Side-chain replacements in a minibinder against an Asgard winged helix-turn-helix regulator

The starting design is a helical minibinder of 82 residues that rests its second and third helices against a winged helix-turn-helix transcriptional regulator from the Asgard group. All structures and binding outcomes here are computed, not measured.

Target sequence: MIDPLNRKIVNILLEDSRTPYVTIAEKINRSESTVRQRISKLLEKGIIEKYTIQIDPAALGYNSVAYIGLNVESPKLLKVLRDLKKVEGIVTISTTTGDYMILCEIWAEDGVHLTKISEKIEEIDGVLEIRPSMILDKYYL

Starting design: SGRDARTIRQARQLAEEHMQLFYRRAAGVEGKAAWDIAIAVHEGFDALLEEKLKEVETPEAAITLRVIENRLARDMVKRIRQ

Structure prediction before any mutation:
């Protein structure tokens, strides 16, 4: 369980990960040294997994973005995950309950490229079927 | 249900045992070989989990069993990636 001070730090970073440590220190009424030490520990423990950015995929030439749901043979889950890591264009992989066992987010150059990625996924040993859904828009609320 | 609670406890214990099995087999092993071990350990666990899925009475318990399986898989992958 994350302690209350670390929770305050993480919440500030969730709003803006570029928040200067001195600003965080002021907001939580602690020293900058304390903030630095706590963030270092959060990284060491893997509570903060990584820093990344959100970006419009079209700005990088990815004009066809989709979720692909996969049903897989349950004993082959890890084998499929291993093979999915080799497929270019997959930006996230999630395991899920419900109608699918795996949900992939795909960034492709165009519809033809998306179809090629889908075919590679469908050919993976253990994949029973795929269900693509084109992403029209993402809303960050 | 008492059956579901017992079955969930058994599945958690099996998952812990399989994680320990993975640690032993994958000690000092990396890359493709570590993935092969994880796949084999997960396949063995999944066979046992399928038997437990036949025992549960509620959809909620079935989801819990799949969450347990997913946690084992995730933890093995994290170890491989370290």
């Amino acid at each position: 369980m994350i302690d209350p001070l670390n929770r305050k730090i993480v919440n500030i970073l969730l709003e803006d990960s570029r928040t200067p440590y001195v600003t965080i220190a002021e907001k939580i009424n602690r020293s900058e040294s304390t903030v630095r030490q706590r963030i270092s520990k959060l990284l060491e423990k893997g509570i903060i997994e990584k820093y990344t950015i959100q970006i419009d995929p079209a700005a990088l030439g990815y004009n066809s973005v989709a979720y692909i749901g996969l049903n897989v043979e349950s004993p082959k889950l890890l084998k499929v995950l291993r093979d999915l890591k080799k497929v270019e264009g997959i930006v996230t992989i999630s395991t899920t309950t419900g109608d699918y066992m795996i949900l992939c987010e795909i960034w492709a150059e165009d519809g033809v490229h998306l179809t090629k990625i889908s075919e590679k996924i469908e050919e993976i040993d253990g994949v029973l079927e795929i269900r693509p859904s084109m992403i029209l828009d993402k809303y960050y609320l | 249900s008492g059956r579901d609670a017992r079955t969930i406890r058994q599945a958690r214990q099996l998952a812990e045992e399989h994680m320990q099995l993975f640690y032993r087999r994958a000690a000092g092993v990396e890359g493709k070989a570590a993935w092969d071990i994880a796949i084999a350990v997960h396949e063995g666990f999944d066979a046992l989990l399928e038997e437990k899925l036949k025992e549960v009475e509620t959809p909620e318990a079935a989801i819990t069993l799949r969450v347990i399986e997913n946690r084992l898989a995730r933890d093995m992958v994290k170890r491989i990636r370290q």

Along binder helix 2, Trp35 lies against target Arg82 and Lys85, Asp36 forms a salt bridge with Arg82, and Ile39 meets target Leu78, Lys79 and Arg82, all on one target helix. Binder His42 covers target Pro75, Leu77 and Leu78, while binder Asp46 and Glu50 hydrogen-bond to Ser74 in the adjoining target loop. From binder helix 3, Asn70 hydrogen-bonds to Thr95 on a target strand, Ala73 touches target Leu78, and Arg81 lies near target Lys85. Each trial makes one replacement in the template, meaning the best design so far.

Trial 1. The E43Y variant and the template are predicted to bind about equally. Glu43, on binder helix 2, only grazes target Pro75 and Lys79, whereas tyrosine settles against Pro75. Aromatic rings often pair well with proline, but this contact appears to add little, and the replacement is not kept.

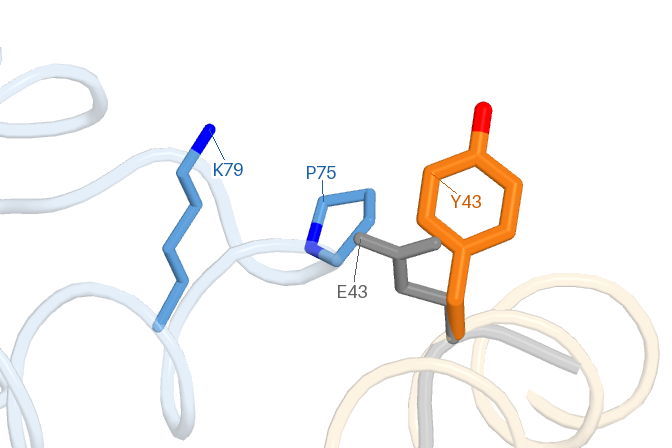
E43Y beside target Pro75 and Lys79, with the old side chain gray, the new one orange and target residues blue. Only one of the repeated predictions is pictured each time, with dashes for its possible hydrogen bonds; a bond that most other predictions lack is treated as absent in the text.

Trial 2. With E50H, the computed affinity for the target stays about where it was. Glu50 on binder helix 2 hydrogen-bonds to target Ser74, while histidine finds no lasting partner. That bond seems dispensable, perhaps because binder Asp46 also engages the serine. The template is unchanged.

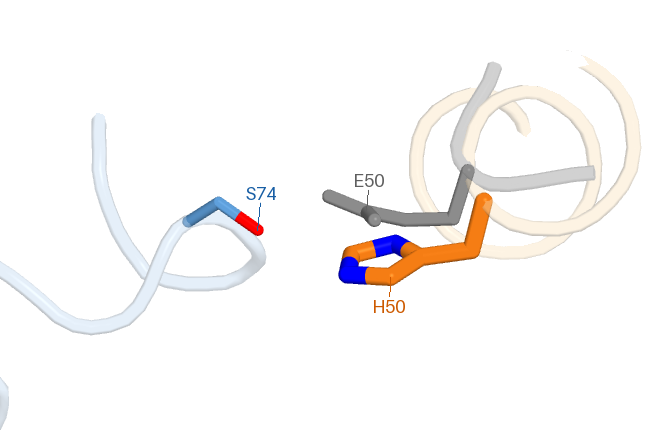
E50H with target Ser74.

Trial 3. The D46H variant is predicted to bind about as well as the template. Like aspartate, histidine hydrogen-bonds to target Ser74 and lies against Ser74 and Pro75. Elsewhere, binder Lys78 gains a salt bridge with target Glu49, and binder Glu50 loses its bond to Ser74. The preserved loop contacts may explain the tie, and Asp46 stays.

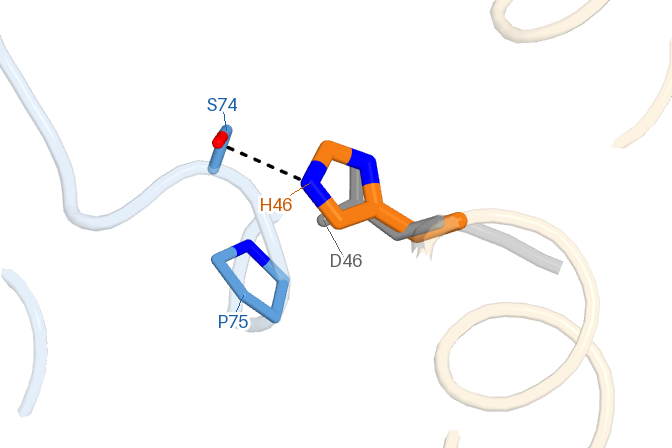
D46H with target Ser74 and Pro75.

Trial 4. The replacement I39E is made, and the modelled outcome is essentially no change in binding. Glutamate keeps isoleucine's contacts with target Leu78, Lys79 and Arg82 and adds a salt bridge to Arg82. Binder Lys32 gains a backbone hydrogen bond with that arginine, and target Leu78 gains binder Trp35 as a neighbour but loses Ala73. The new polar contacts may just repay the cost of partly burying a charge. Ile39 is retained.

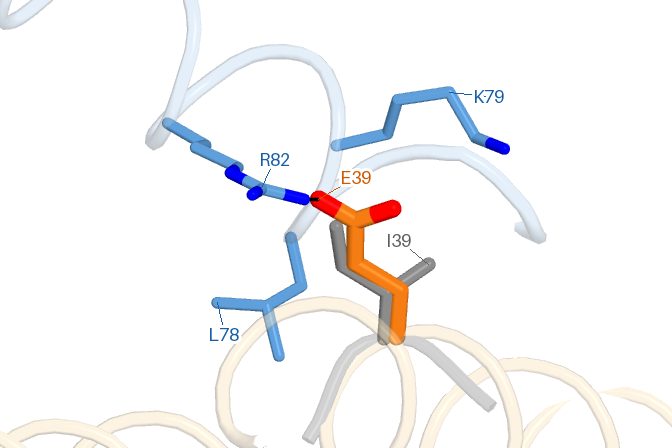
I39E with target Leu78, Lys79 and Arg82.

Trial 5. Set against the template, the I39F variant is predicted to bind more weakly. Phenylalanine still meets target Leu78, Lys79 and Arg82, but binder Asp36 loses its salt bridge with Arg82 and binder Ala73 parts from Leu78. The ring may be too bulky to fit without disturbing its neighbours, and it is not adopted.

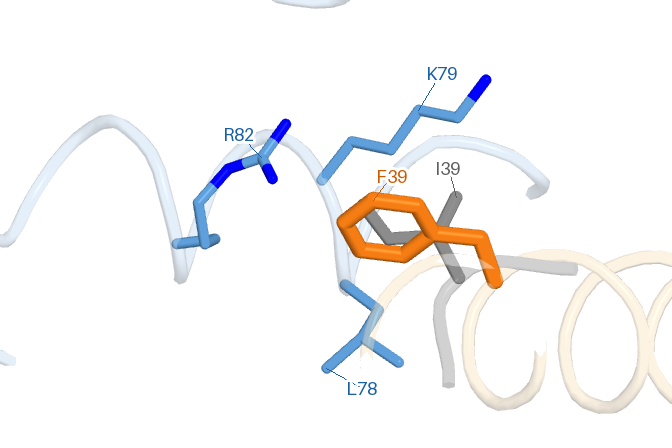
I39F with target Leu78, Lys79 and Arg82.

Trial 6. With L48A, predicted affinity holds about level. Neither leucine nor alanine at this position on binder helix 2 makes a persistent contact with the target, which probably explains why shortening the side chain matters so little. The template keeps Leu48.

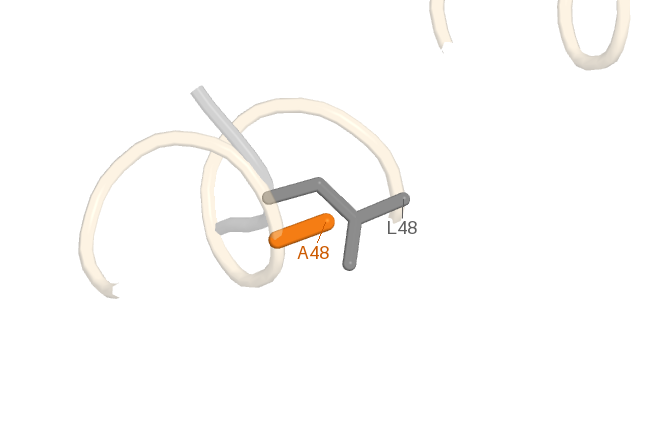
L48A, with no target residue near enough to be drawn.

Trial 7. The A73I variant is predicted to bind the target better. Alanine on binder helix 3 touches target Leu78, whereas isoleucine reaches target Leu77. The larger aliphatic side chain plausibly fills space beside this hydrophobic pair that a methyl group leaves open. A73I enters the template.

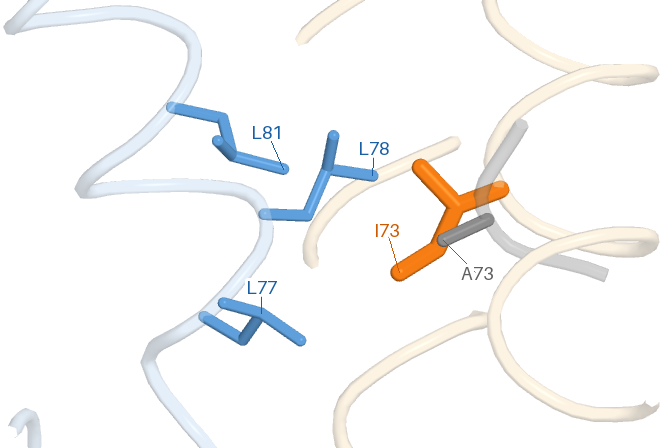
A73I with target Leu77, Leu78 and Leu81.

Trial 8. The binder receives I39M, and the computed outcome is a large decline in binding. Methionine preserves the contacts with target Leu78 and Lys79 but loses the one with Arg82. A flexible, unbranched chain may fit here less snugly than isoleucine, without the compensating salt bridge that glutamate offers, although the contacts do not fully explain so large a drop. Ile39 stays.

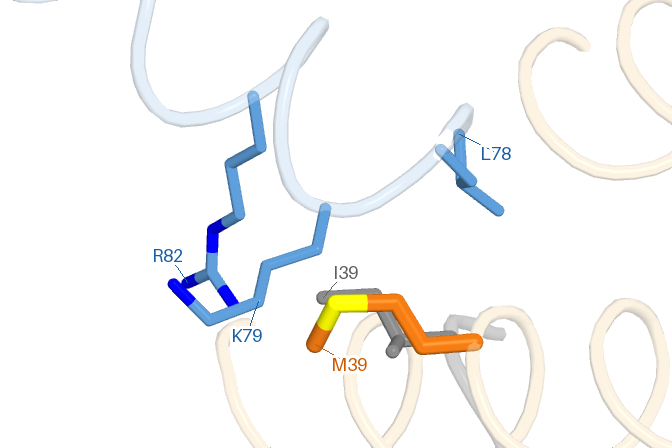
I39M with target Leu78, Lys79 and Arg82.

Trial 9. Compared with the template, the W35E variant has weaker predicted binding. Binder Trp35 rests on target Arg82, and glutamate also touches it but forms no salt bridge. The broad indole ring probably offers the arginine a better surface than a small acidic side chain does. Trp35 is kept.

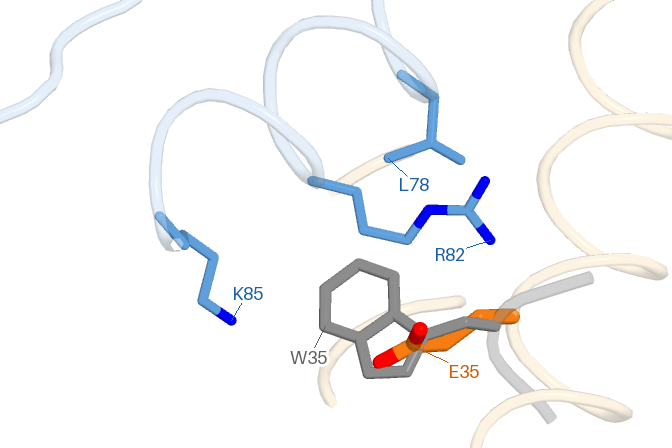
W35E with target Leu78, Arg82 and Lys85.

Trial 10. With D46I, the modelled affinity falls. Isoleucine still lies against target Ser74 and Pro75, but its side chain cannot hydrogen-bond to the serine. Binder Glu50 also loses its bond to Ser74, and binder His42 and Glu43 part from target Leu77 and Pro75, respectively. New contacts from binder Trp35 to target Leu78 and Lys85 apparently fail to offset the looser hold on the loop. The replacement is dropped.

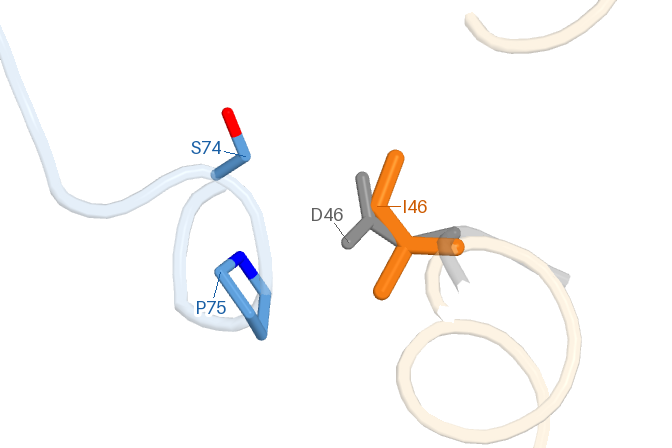
D46I with target Ser74 and Pro75.

Trial 11. The I73V variant is predicted to bind the target far worse. Valine, one carbon shorter, touches target Leu78 in place of Leu77, as alanine did. Binder His42 also loses Leu77, while binder Arg66 gains a hydrogen bond to target Ser74. Together with trial 7, this suggests that reaching Leu77 matters more than simply having a branched side chain. Ile73 remains.

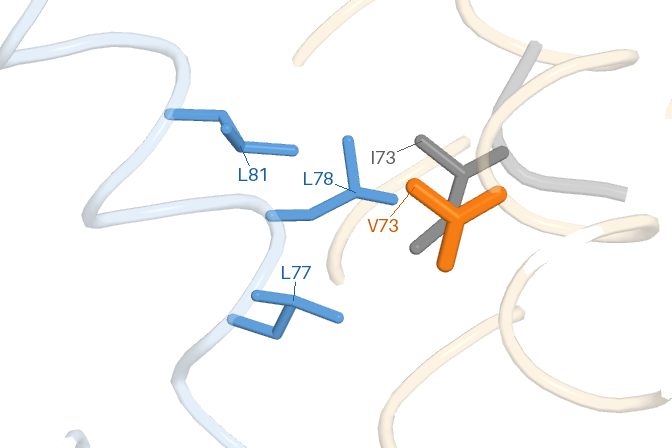
I73V with target Leu77, Leu78 and Leu81.

Trial 12. The replacement D46N is made, and the predicted outcome is an improvement in binding. Asparagine keeps the hydrogen bond to target Ser74 and the packing against Ser74 and Pro75. Binder Arg66 gains a bond to Ser74 and binder Ile73 adds target Leu78, while binder Glu43 leaves Pro75. A compact, neutral amide may satisfy the serine at a lower desolvation cost than a carboxylate. D46N joins A73I in the template.

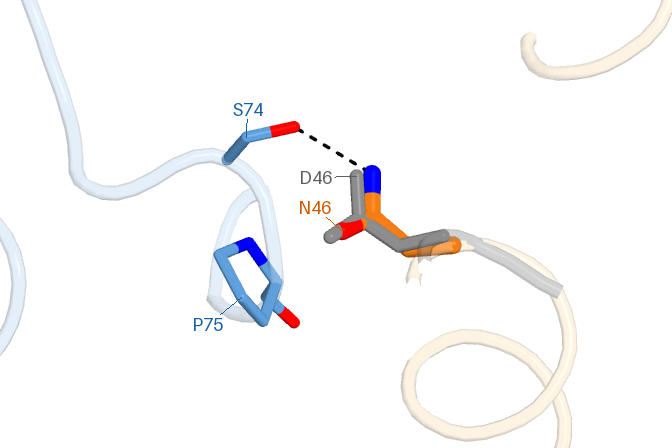
D46N with target Ser74 and Pro75.

Trial 13. Against the updated template, the W35E variant is again predicted to bind more weakly. Both side chains contact target Arg82, and glutamate again makes no salt bridge. The repeat supports the inference that aromatic surface serves better here than negative charge, and Trp35 stays.

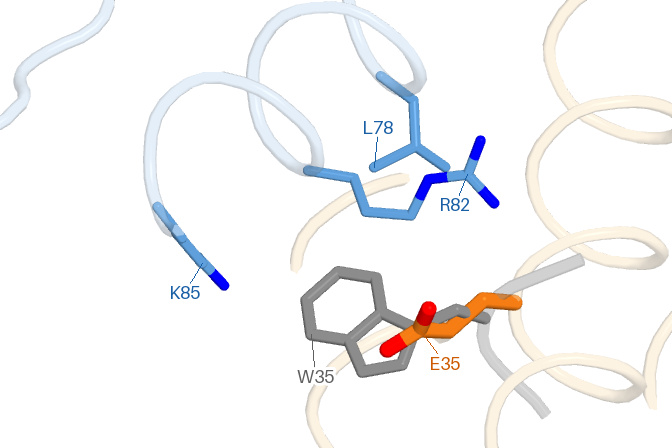
W35E with target Leu78, Arg82 and Lys85.

Trial 14. With H42F, computed affinity is about unchanged. Phenylalanine covers target Pro75, Leu77 and Leu78 as histidine does, so either ring seems to suit this largely nonpolar patch. Binder Ile73 exchanges target Leu78 for Leu81, and binder Arg66 loses its bond to target Ser74, with no evident net effect. His42 is retained.

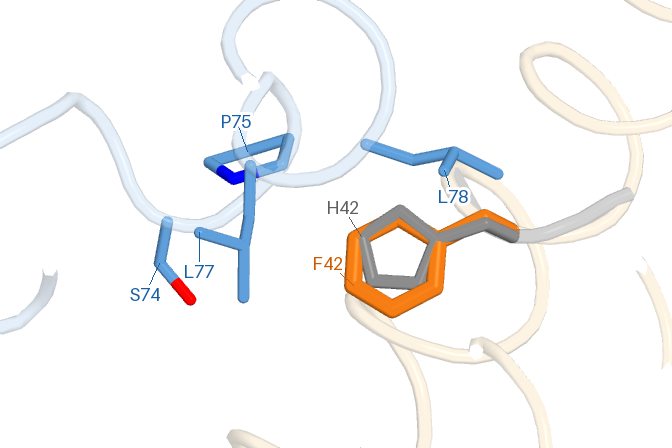
H42F with target Ser74, Pro75, Leu77 and Leu78.

Trial 15. The R81E variant is expected to bind the target better. Arg81 on binder helix 3 has no stable target partner, and in the starting design its positive charge sits near that of target Lys85. Glutamate forms a salt bridge with this lysine, which also comes into contact with binder Trp35. The gain probably reflects the switch to a complementary charge. R81E is carried forward.

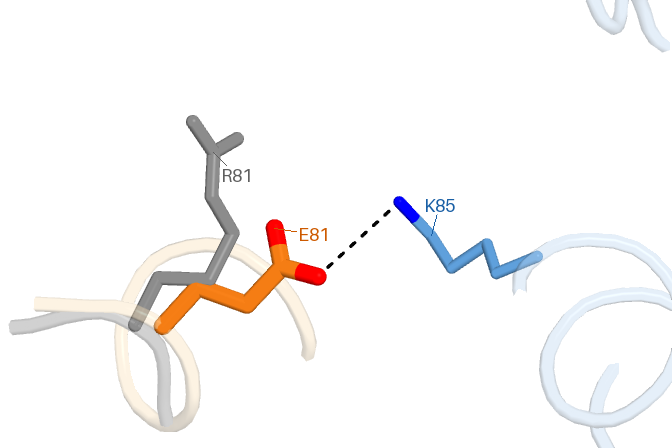
R81E with target Lys85.

Trial 16. The binder receives E81A, and the modelled outcome is a decline in binding. Alanine gives up the salt bridge with target Lys85 and makes no lasting contact in its place. This suggests that glutamate contributes an attraction of its own, beyond removing the arginine. Glu81 stays.

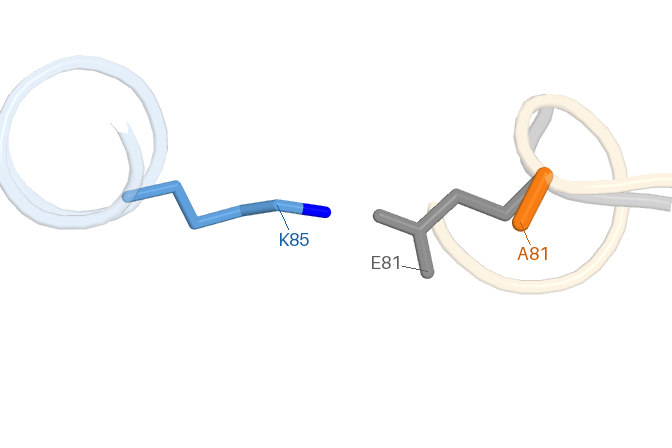
E81A with target Lys85.

Trial 17. The D36Q variant and the template are predicted to bind about the same. Binder Asp36 forms a salt bridge with target Arg82, which neutral glutamine only brushes. The ion pair seems to be worth little, possibly because water competes for both charges. The template keeps Asp36.

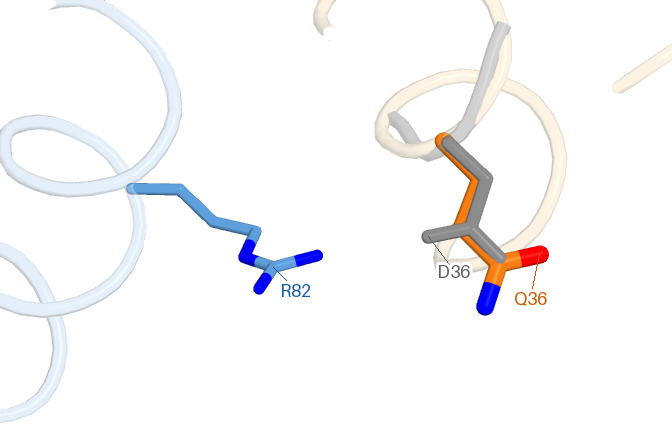
D36Q with target Arg82.

Trial 18. With H42F, now in the template carrying Glu81, predicted affinity again stays about level. Here binder His42 also hydrogen-bonds to the backbone of target Pro75. Phenylalanine forfeits that bond but keeps the packing against target Pro75, Leu77 and Leu78, and binder Trp35 gains contact with Leu78. Nonpolar contact may make up for the lost bond. His42 remains.

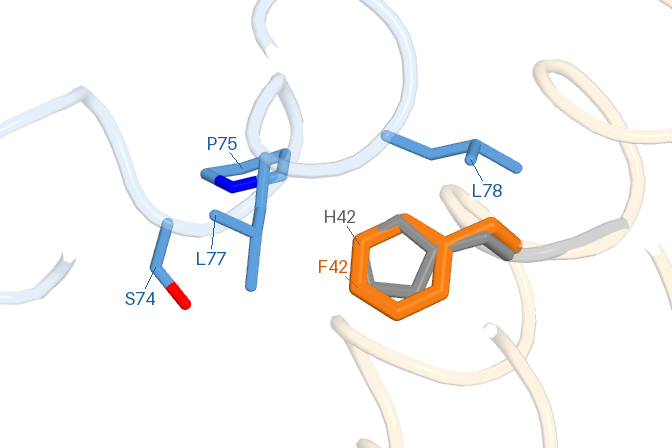
H42F with target Ser74, Pro75, Leu77 and Leu78.

The best design overall is A73I/D46N/R81E. It is predicted to bind far better than the starting design, and its interface is modelled with confidence.

Final design: SGRDARTIRQARQLAEEHMQLFYRRAAGVEGKAAWDIAIAVHEGFNALLEEKLKEVETPEAAITLRVIENRLIRDMVKRIEQ

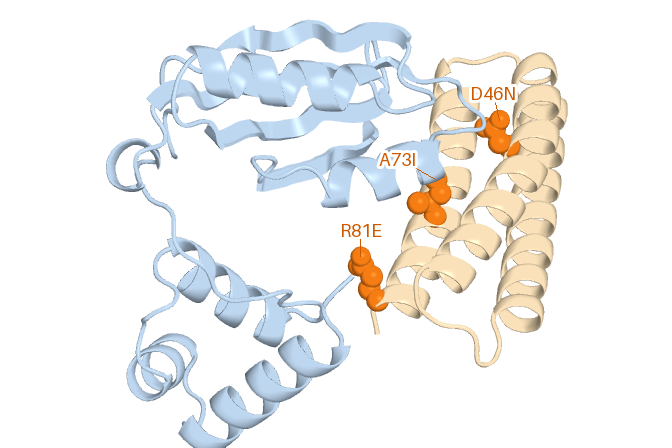
The whole final complex, with the target pale blue, the binder pale orange and the side chains of A73I/D46N/R81E as orange spheres.

The predictions favor a binder that fits closely over target Leu77 and Leu78. At binder position 73 they prefer isoleucine, which reaches Leu77 where alanine and valine do not. At binder position 39, isoleucine works and glutamate is tolerated, while at position 42 histidine and phenylalanine serve about equally.

On either side of this hydrophobic centre, they favor a small, neutral hydrogen-bonding residue, asparagine, at binder position 46 for target Ser74, tryptophan at position 35 against target Arg82, and glutamate at position 81 opposite target Lys85. The polar contacts of binder Asp36 and Glu50 can each be given up with little predicted effect, the replacements tried at positions 43 and 48 are neutral, and the bond from binder Asn70 to target Thr95 is untested. The choices to avoid, by these predictions, are methionine at position 39 and valine at 73 above all, along with phenylalanine at 39, alanine at 73, glutamate at 35, nonpolar isoleucine at 46, and arginine or alanine at 81.